Shaping a nanobody to the exposed strands of a MoaD/ThiS family protein

The site on this bacterial MoaD/ThiS family protein posed a mixed chemical problem. Leucines and a phenylalanine offered greasy surface, but lysines and exposed backbone lay among them, so a binder had to cover hydrocarbon without stranding polar groups.

The target sequence: MKIKVELKGFPIVSDVIGKKSLELDIDGRTLSDVIENLIGLYGTKVKEAFYDEKGRFDPIIQVALNGKTFVSPEEFGRPILQDGDTVAFLLLLAGG

The starting nanobody: EVQLVESGGGLVQAGGSLRLSCVASGIDELPIYMAWYRQPPGNERDWVATISDDYTGYADSVKGRFTVSRDNAKNTLYLQMNSLEPEDTATYYCWDFDNEIWGQGTLVTVSS

Co-folded model of the target and the binder:
């Protein structure tokens, strides 16, 4: 399915990818599938930006679905995505 | 050019309330993702609240006391602050995730 990804205030990742938004063609329906796809395409710098050293999703990142719903990390394994959905990663650290 | 201007800060007694405003200019409507941050004196800027179209998120330290909201007709983001504590003393900034710009800040001082 096709998923649009947006990186909001997140230069650590957007600099590695070279853009602030992209479309993914993923084999799955979960946010974990999106994140794993990004790591597979762009390497360990993306993994290190999303996860702490204990493998936990970094709480300084908010994840939004379709500009409406925030999704907590314990729900990243749920098959909630539909074709054409937009997933935004918002870095909560001060941007300036 | 997009600009953000905060207002509504001031001196308030502990337990009191304030409502902050952030007016956006140079755009027809507010961006989808906006936030409030605060910078206590001598400290780094800390996240307070994020808003999207339908959802809000809050730092644990302000949950249940602060409410972020938006009025798209006025291009204005609000932060309602209730049950204020001296630890809430800070300069409060609005942040636009889409344009990556800050407002100038508005000072809130909470006295005991």
């Amino acid at each position: 399915m096709k998923i649009k990804v947006e990186l909001k205030g997140f230069p650590i990742v957007s600099d590695v990818i070279g853009k602030k938004s992209l479309e993914l063609d993923i084999d799955g329906r979960t946010l974990s599938d999106v994140i794993e796809n990004l790591i597979g395409l762009y390497g360990t710098k993306v993994k290190e930006a999303f996860y702490d050293e204990k493998g936990r999703f970094d709480p300084i990142i908010q994840v939004a679905l379709n500009g409406k719903t925030f999704v907590s990390p314990e729900e990243f394994g749920r098959p909630i995505l539909q074709d054409g959905d937009t997933v935004a990663f918002l870095l909560l650290l001060a941007g300036g | 050019e997009v600009q953000l201007v905060e207002s509504g800060g001031g001196l308030v007694q502990a337990g009191g309330s304030l409502r902050l405003s952030c007016v956006a200019s140079g755009i027809d409507e507010l961006p989808i993702y906006m936030a409030w941050y605060r910078q206590p004196p001598g400290n780094e800027r800390d996240w307070v609240a994020t808003i999207s179209d339908d959802y809000t998120g809050y730092a644990d330290s302000v949950k249940g006391r602060f409410t972020v909201s938006r009025d798209n007709a006025k291009n204005t983001l609000y932060l309602q602050m209730n049950s204020l504590e001296p630890e809430d003393t800070a300069t409060y900034y609005c942040w636009d995730f889409d344009n990556e710009i800050w407002g100038q800040g508005t000072l809130v001082t909470v006295s005991s």

Numbering runs sequentially along each chain, with no antibody scheme. The structures and the effects of all mutations came from comparing computed models, and nothing was measured. Every mutation was in the nanobody, and each round was built on and judged against the current lead, initially the starting design.

The first round, p.Tyr55Arg/p.Phe97Asn, brought a large predicted loss. Tyr55 in CDR2 had lain against the target's Lys68, Thr69 and Phe70, and Phe97 in CDR3 against its Lys8 and Leu90. The variant had no reliable placement. Putting polar groups where rings had been may have cost nonpolar contact, but the two effects could not be separated.

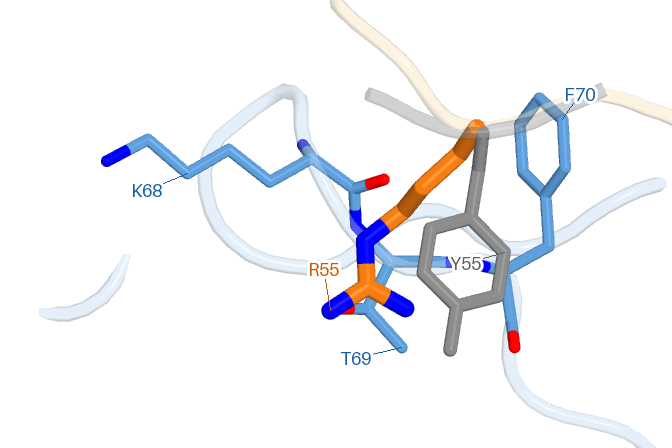
The p.Tyr55Arg change overlaid on the earlier pose near Lys68, Thr69 and Phe70, with the old side chain gray, the new one orange and target residues blue. Each close-up shows one of several predicted models, with close polar atoms joined by dashes; the text goes by what most predictions agree on, which may be fewer bonds.

With p.Ser52Ala, the prediction was essentially unchanged. Ser52 in CDR2 had hydrogen bonded to the target backbone at Gly67 and Lys68, whereas alanine rested on Phe70. A small nonpolar contact apparently made up for the hydroxyl. The lead kept serine.

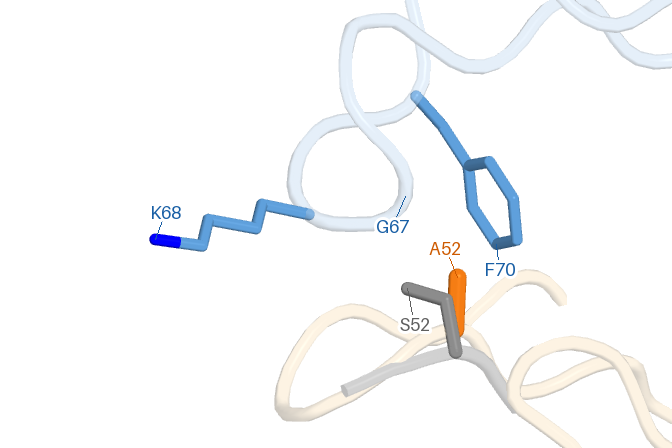
Shown is p.Ser52Ala with the target's Gly67, Lys68 and Phe70.

At the same position, p.Ser52Glu gave a large predicted loss. The serine's backbone bonds gave way to an uncertain pose. A long, charged side chain probably could not fit so close to the target's main chain.

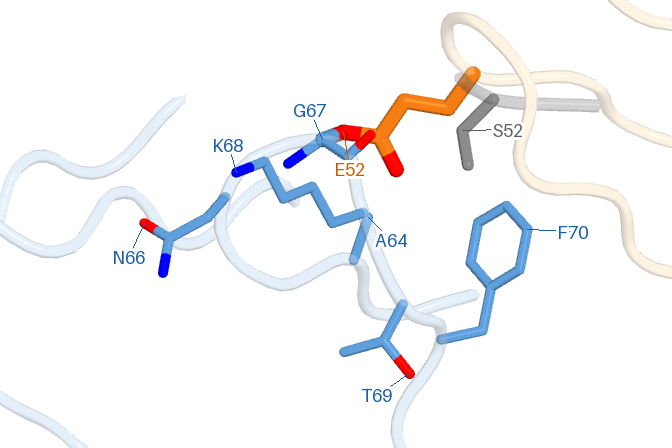
Shown is p.Ser52Glu with target residues Asn66 to Phe70.

Next came p.Ile32Thr, which was predicted to be neutral and was not kept. Both residues touched the target's Gly67 from CDR1, suggesting that a smaller, more polar branched side chain could do the same job.

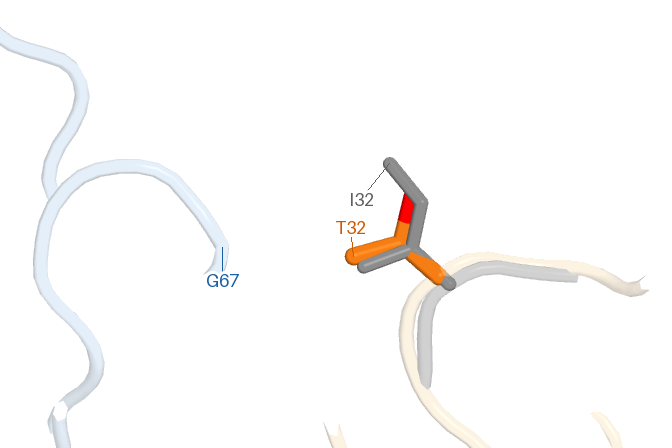
Shown is p.Ile32Thr beside the target's Gly67.

A predicted loss followed from p.Ile32Pro. Where isoleucine had met Gly67, there was no longer a dependable model. Proline lacks an amide hydrogen and restricts the backbone, so it may have distorted CDR1.

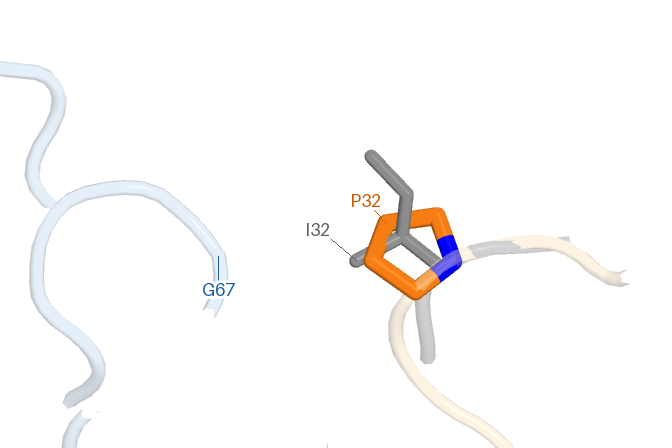
Shown is p.Ile32Pro beside the target's Gly67.

The round with p.Tyr33Trp ended in a large predicted loss. Tyr33 in CDR1 had nestled among the target's Lys8, Ala64, Gly67, Ala88 and Leu90, hydrogen bonding to the Gly67 backbone. Tryptophan, bulkier and without that hydroxyl, could not be placed with confidence, hinting that aromatic character alone was insufficient.

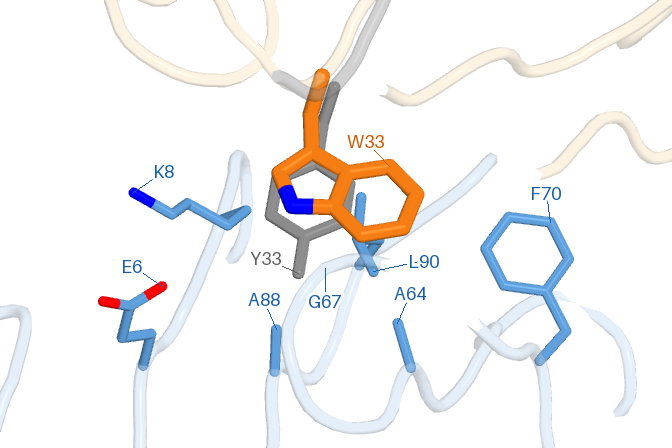
Shown is p.Tyr33Trp among the target's Lys8, Ala64, Gly67, Ala88 and Leu90.

Then p.Gly57Pro produced a predicted gain and became the current lead. Gly57 in CDR2 had only grazed the target's Gln62 and Phe70, while proline sat against Phe70. Its ring plausibly supplied nonpolar surface and stiffened the loop. The gain came even though the nanobody's Ser52 lost its bond to Gly67.

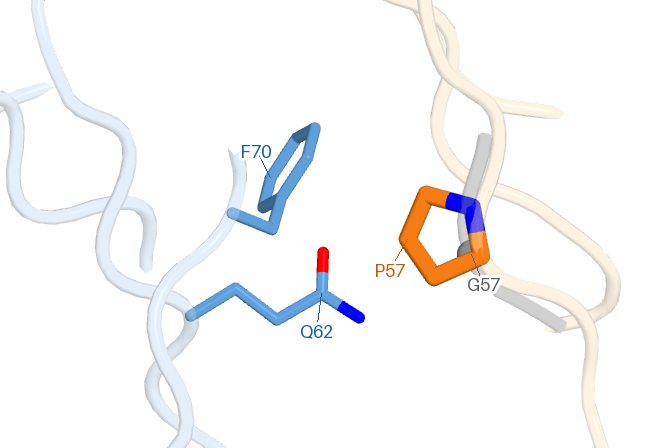
Shown is p.Gly57Pro with the target's Gln62 and Phe70.

Combining p.Ser52Gly/p.Asp98Tyr caused a large predicted loss. Ser52 had by now been touching the target's Phe70, and Asp98 in CDR3 had formed a salt bridge with its Lys8. No trustworthy pose emerged. Removing the charge partner, loosening CDR2, or both could have been responsible.

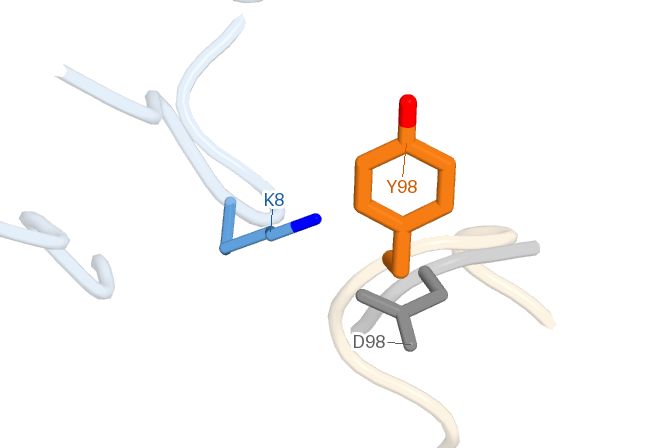
The p.Asp98Tyr change is overlaid on the earlier pose beside the target's Lys8.

For p.Tyr33Gln/p.Phe97Leu, the predicted loss was also large. Both original rings had covered the target's Lys8 and Leu90, and the variant's position was uncertain. Flat rings suit a lysine's hydrocarbon stem and a neighboring leucine, and the replacements may have covered them less well, though neither was tried alone.

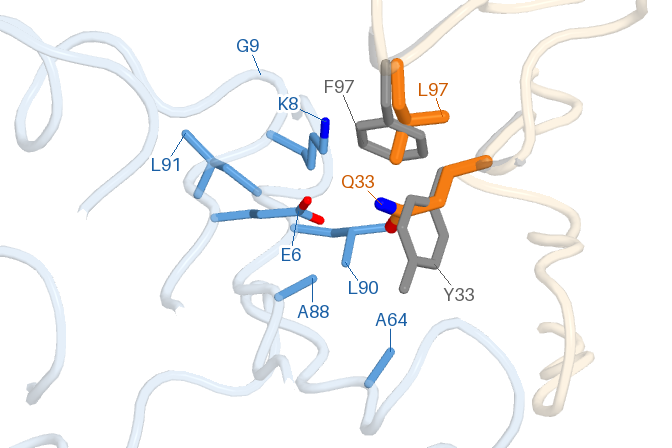
The p.Tyr33Gln/p.Phe97Leu pair is overlaid on the earlier pose near the target's Lys8, Ala88 and Leu90.

The pair p.Ser52Ala/p.Asp53Glu yielded a predicted gain, and both were carried forward. Ala52 touched the target's Lys68 as well as Phe70. Glu53 kept the aspartate's main-chain bond to Gly67 and added contact with Lys68, while the nanobody's Tyr55 recovered its main-chain bond to that lysine. CDR2 seemed to fit more closely. Alanine alone had been neutral, but on a different lead, so the credit stayed with the pair.

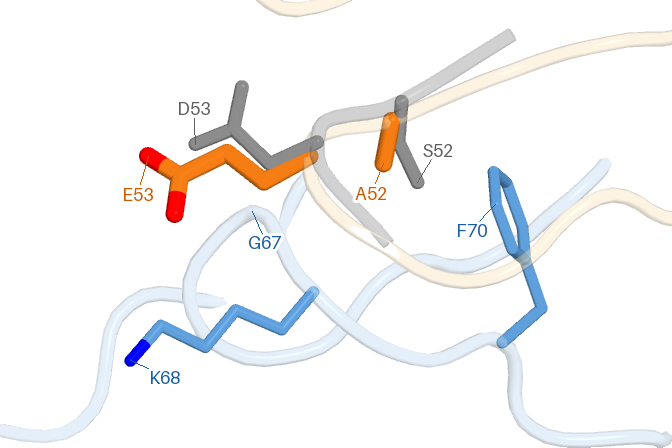
Shown is p.Ser52Ala/p.Asp53Glu with the target's Gly67, Lys68 and Phe70.

Little predicted change came of p.Asp54Gly/p.Pro57Lys, and the lead stood. Asp54 in CDR2 had just brushed the target's Lys68, and glycine made no lasting contact. Lys57 still touched Phe70 and also reached Gln62, so its hydrocarbon stem may have stood in for the proline ring.

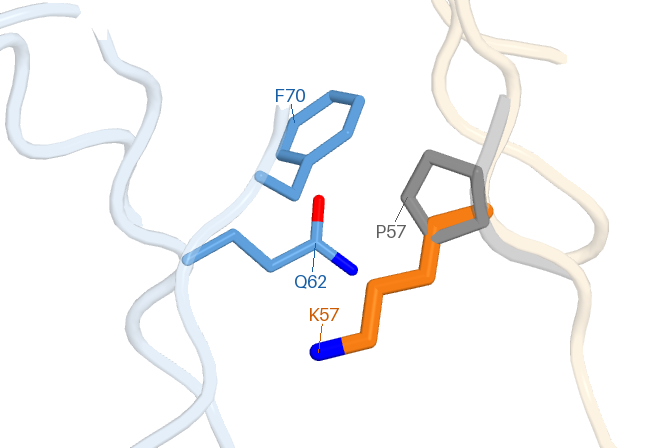
Shown is p.Pro57Lys with the target's Gln62 and Phe70.

Trying p.Thr50Phe/p.Ala52Ser led to a large predicted loss. Thr50 in CDR2 had hydrogen bonded to the target's Gln62 and touched Phe70, while Ala52 had met Lys68 and Phe70. The variant could not be positioned reliably. Since earlier leads had tolerated serine, the bulky phenylalanine was the likelier cause, although it was not isolated.

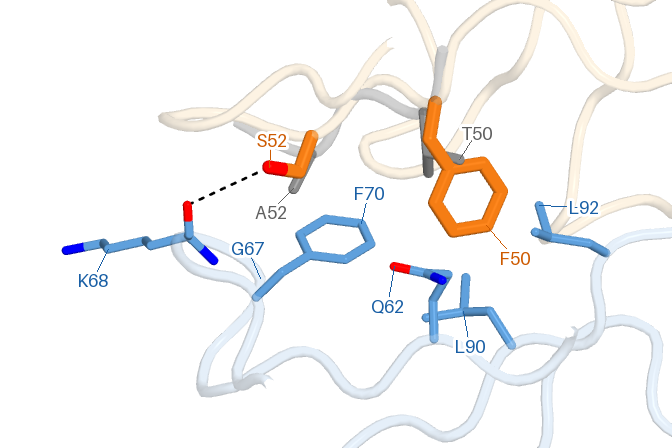
Shown is p.Thr50Phe/p.Ala52Ser with the target's Gln62, Lys68 and Phe70.

On its own, p.Tyr33Gly incurred a large predicted loss. Glycine had nothing to replace the ring's contact around the target's Ala64, Ala88 and Leu90, or the hydroxyl's bond to Gly67. The pose became uncertain, presumably because that patch was left uncovered.

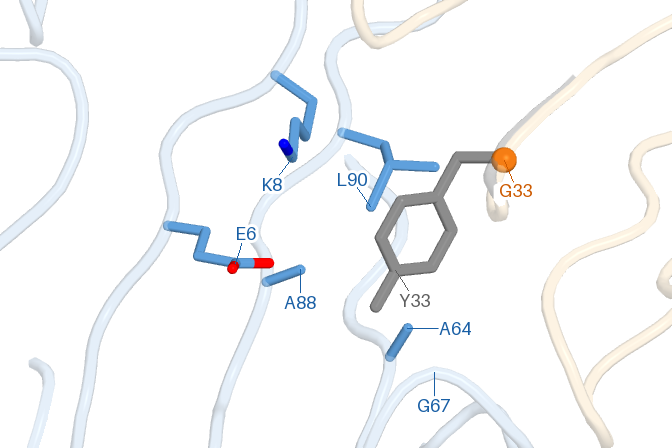
The p.Tyr33Gly change is overlaid on the earlier pose near the target's Ala64, Gly67, Ala88 and Leu90.

Another large predicted loss came with p.Tyr33Lys, again without a credible placement. Lysine would have brought positive charge to the mostly nonpolar patch tyrosine had filled, beside the target's Lys8. Taken together, the substitutions suggested that this spot needed tyrosine's particular shape and hydrogen bonding.

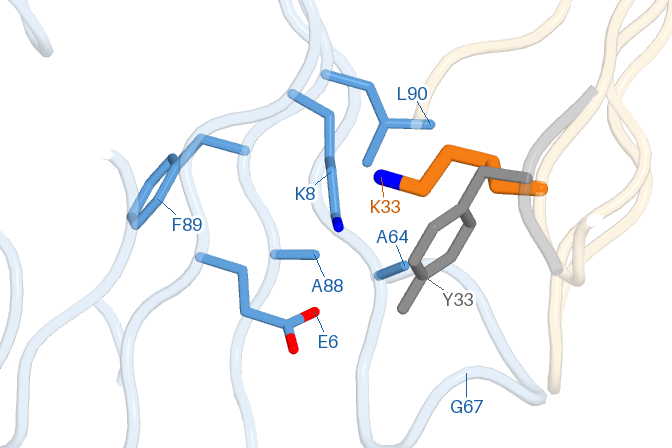
The p.Tyr33Lys change is overlaid on the earlier pose near the target's Lys8, Gly67 and Leu90.

The prediction held level for p.Pro57Lys/p.Phe97Tyr, so neither was adopted. Lys57 again added the target's Gln62 to its Phe70 contact. Tyr97 preserved the phenylalanine's contacts with Lys8 and Leu90, and also touched Leu91 and hydrogen bonded to its backbone. The added contacts brought no evident net benefit, perhaps because a new hydrogen bond must replace one to water.

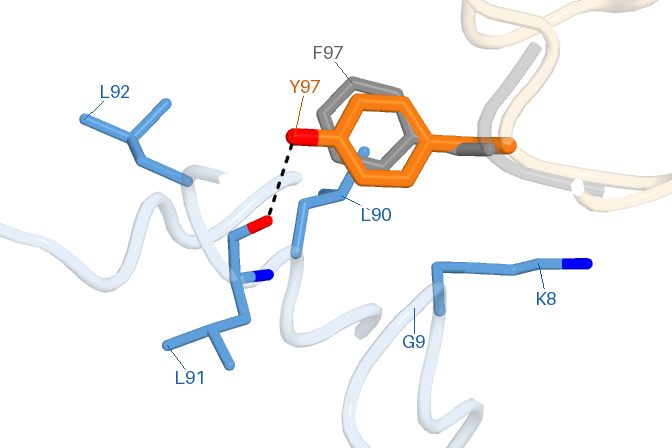
Shown is p.Phe97Tyr with the target's Lys8, Leu90 and Leu91.

A predicted gain made p.Tyr55Ala the current lead. Like the tyrosine, alanine bonded to the target's Lys68 through its main chain and touched Phe70. The ring was evidently dispensable on this lead, but the unchanged contacts did not explain the improvement.

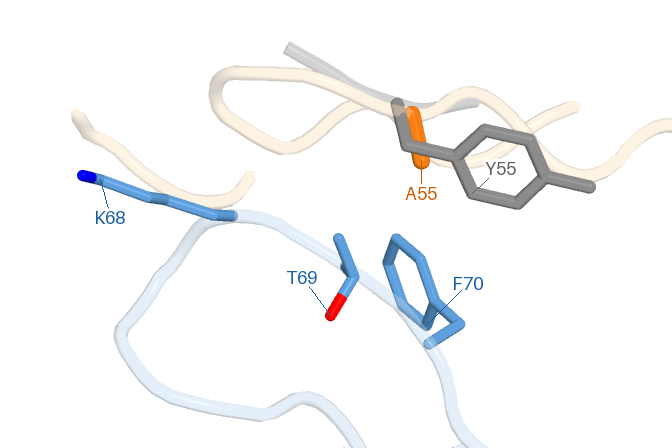
Shown is p.Tyr55Ala with the target's Lys68, Thr69 and Phe70.

Introducing p.Thr50Asp resulted in a large predicted loss. The threonine's bond to the target's Gln62 disappeared, and aspartate only skimmed Gln62, Phe70 and Leu92. In the nanobody framework, Tyr37 shifted from the target's Leu93 to Leu92, and Glu44 lost touch with Gly95. A carboxylate probably suited these greasy surroundings poorly.

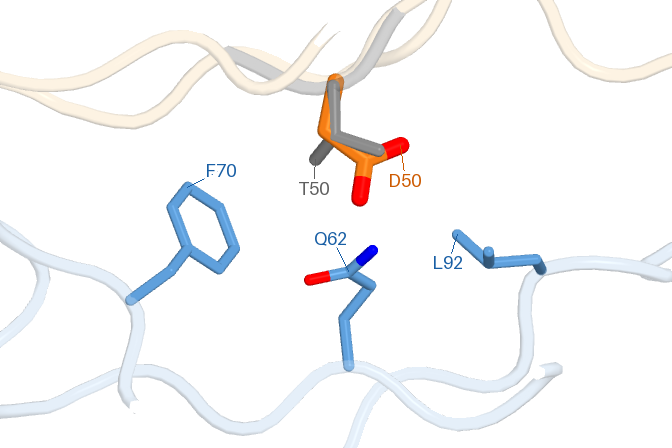
Shown is p.Thr50Asp with the target's Gln62, Phe70 and Leu92.

The combination p.Ile32Leu/p.Thr50Ile registered a large predicted loss. Leu32 still touched the target's Gly67. Ile50 lay against Gln62, Phe70 and Leu92 but could not hydrogen bond to Gln62, and the nanobody's Ala52 lost contact with Lys68. This was consistent with position 50 needing a small, neutral hydroxyl group, though a contribution from Leu32 could not be excluded.

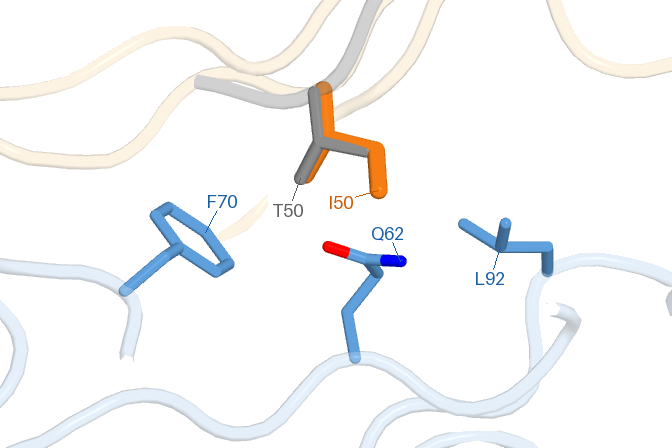
Shown is p.Thr50Ile with the target's Gln62, Phe70 and Leu92.

The best design overall carried p.Ser52Ala/p.Asp53Glu/p.Tyr55Ala/p.Gly57Pro, all in CDR2. It represented a large predicted gain over the start, with moderate confidence in the modelled interface.

Its sequence: EVQLVESGGGLVQAGGSLRLSCVASGIDELPIYMAWYRQPPGNERDWVATIAEDATPYADSVKGRFTVSRDNAKNTLYLQMNSLEPEDTATYYCWDFDNEIWGQGTLVTVSS

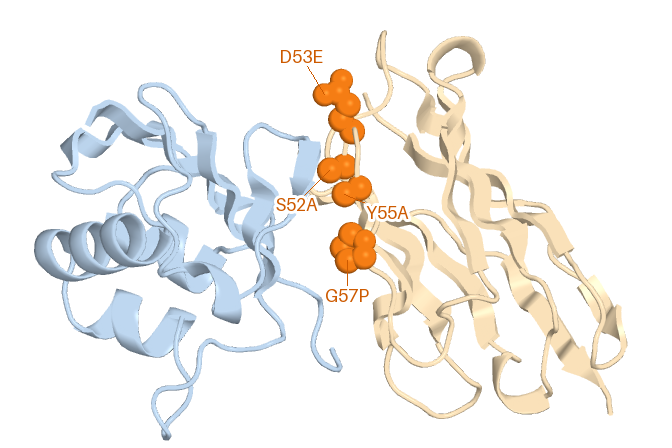
The final complex has the target in pale blue, the nanobody in pale orange and side chains that differ from the start as orange spheres.

The predictions favored a binder that kept Tyr33 on the target's Ala64, Ala88 and Leu90 patch, bonded to Gly67, and Thr50 bonded to its Gln62. Alongside these, the better models retained an aromatic ring at binder position 97 over the target's Lys8 and Leu90, and Asp98 and Glu100 paired with its Lys8 and Lys20, although none of these was tested alone. The framework's Tyr37, Arg45, Trp47 and Trp102 covered the target's Leu92 and Leu93.

In CDR2, the predictions favored main-chain bonds to the target's Gly67 and Lys68, with compact side chains around its Phe70: alanine at binder positions 52 and 55, and proline at 57, where lysine also appeared acceptable. Glu53 accompanied Ala52 and lay along the target's Lys68. They disfavored every tested replacement of Tyr33, charge or extra bulk at 50, glutamate at 52 and proline at 32.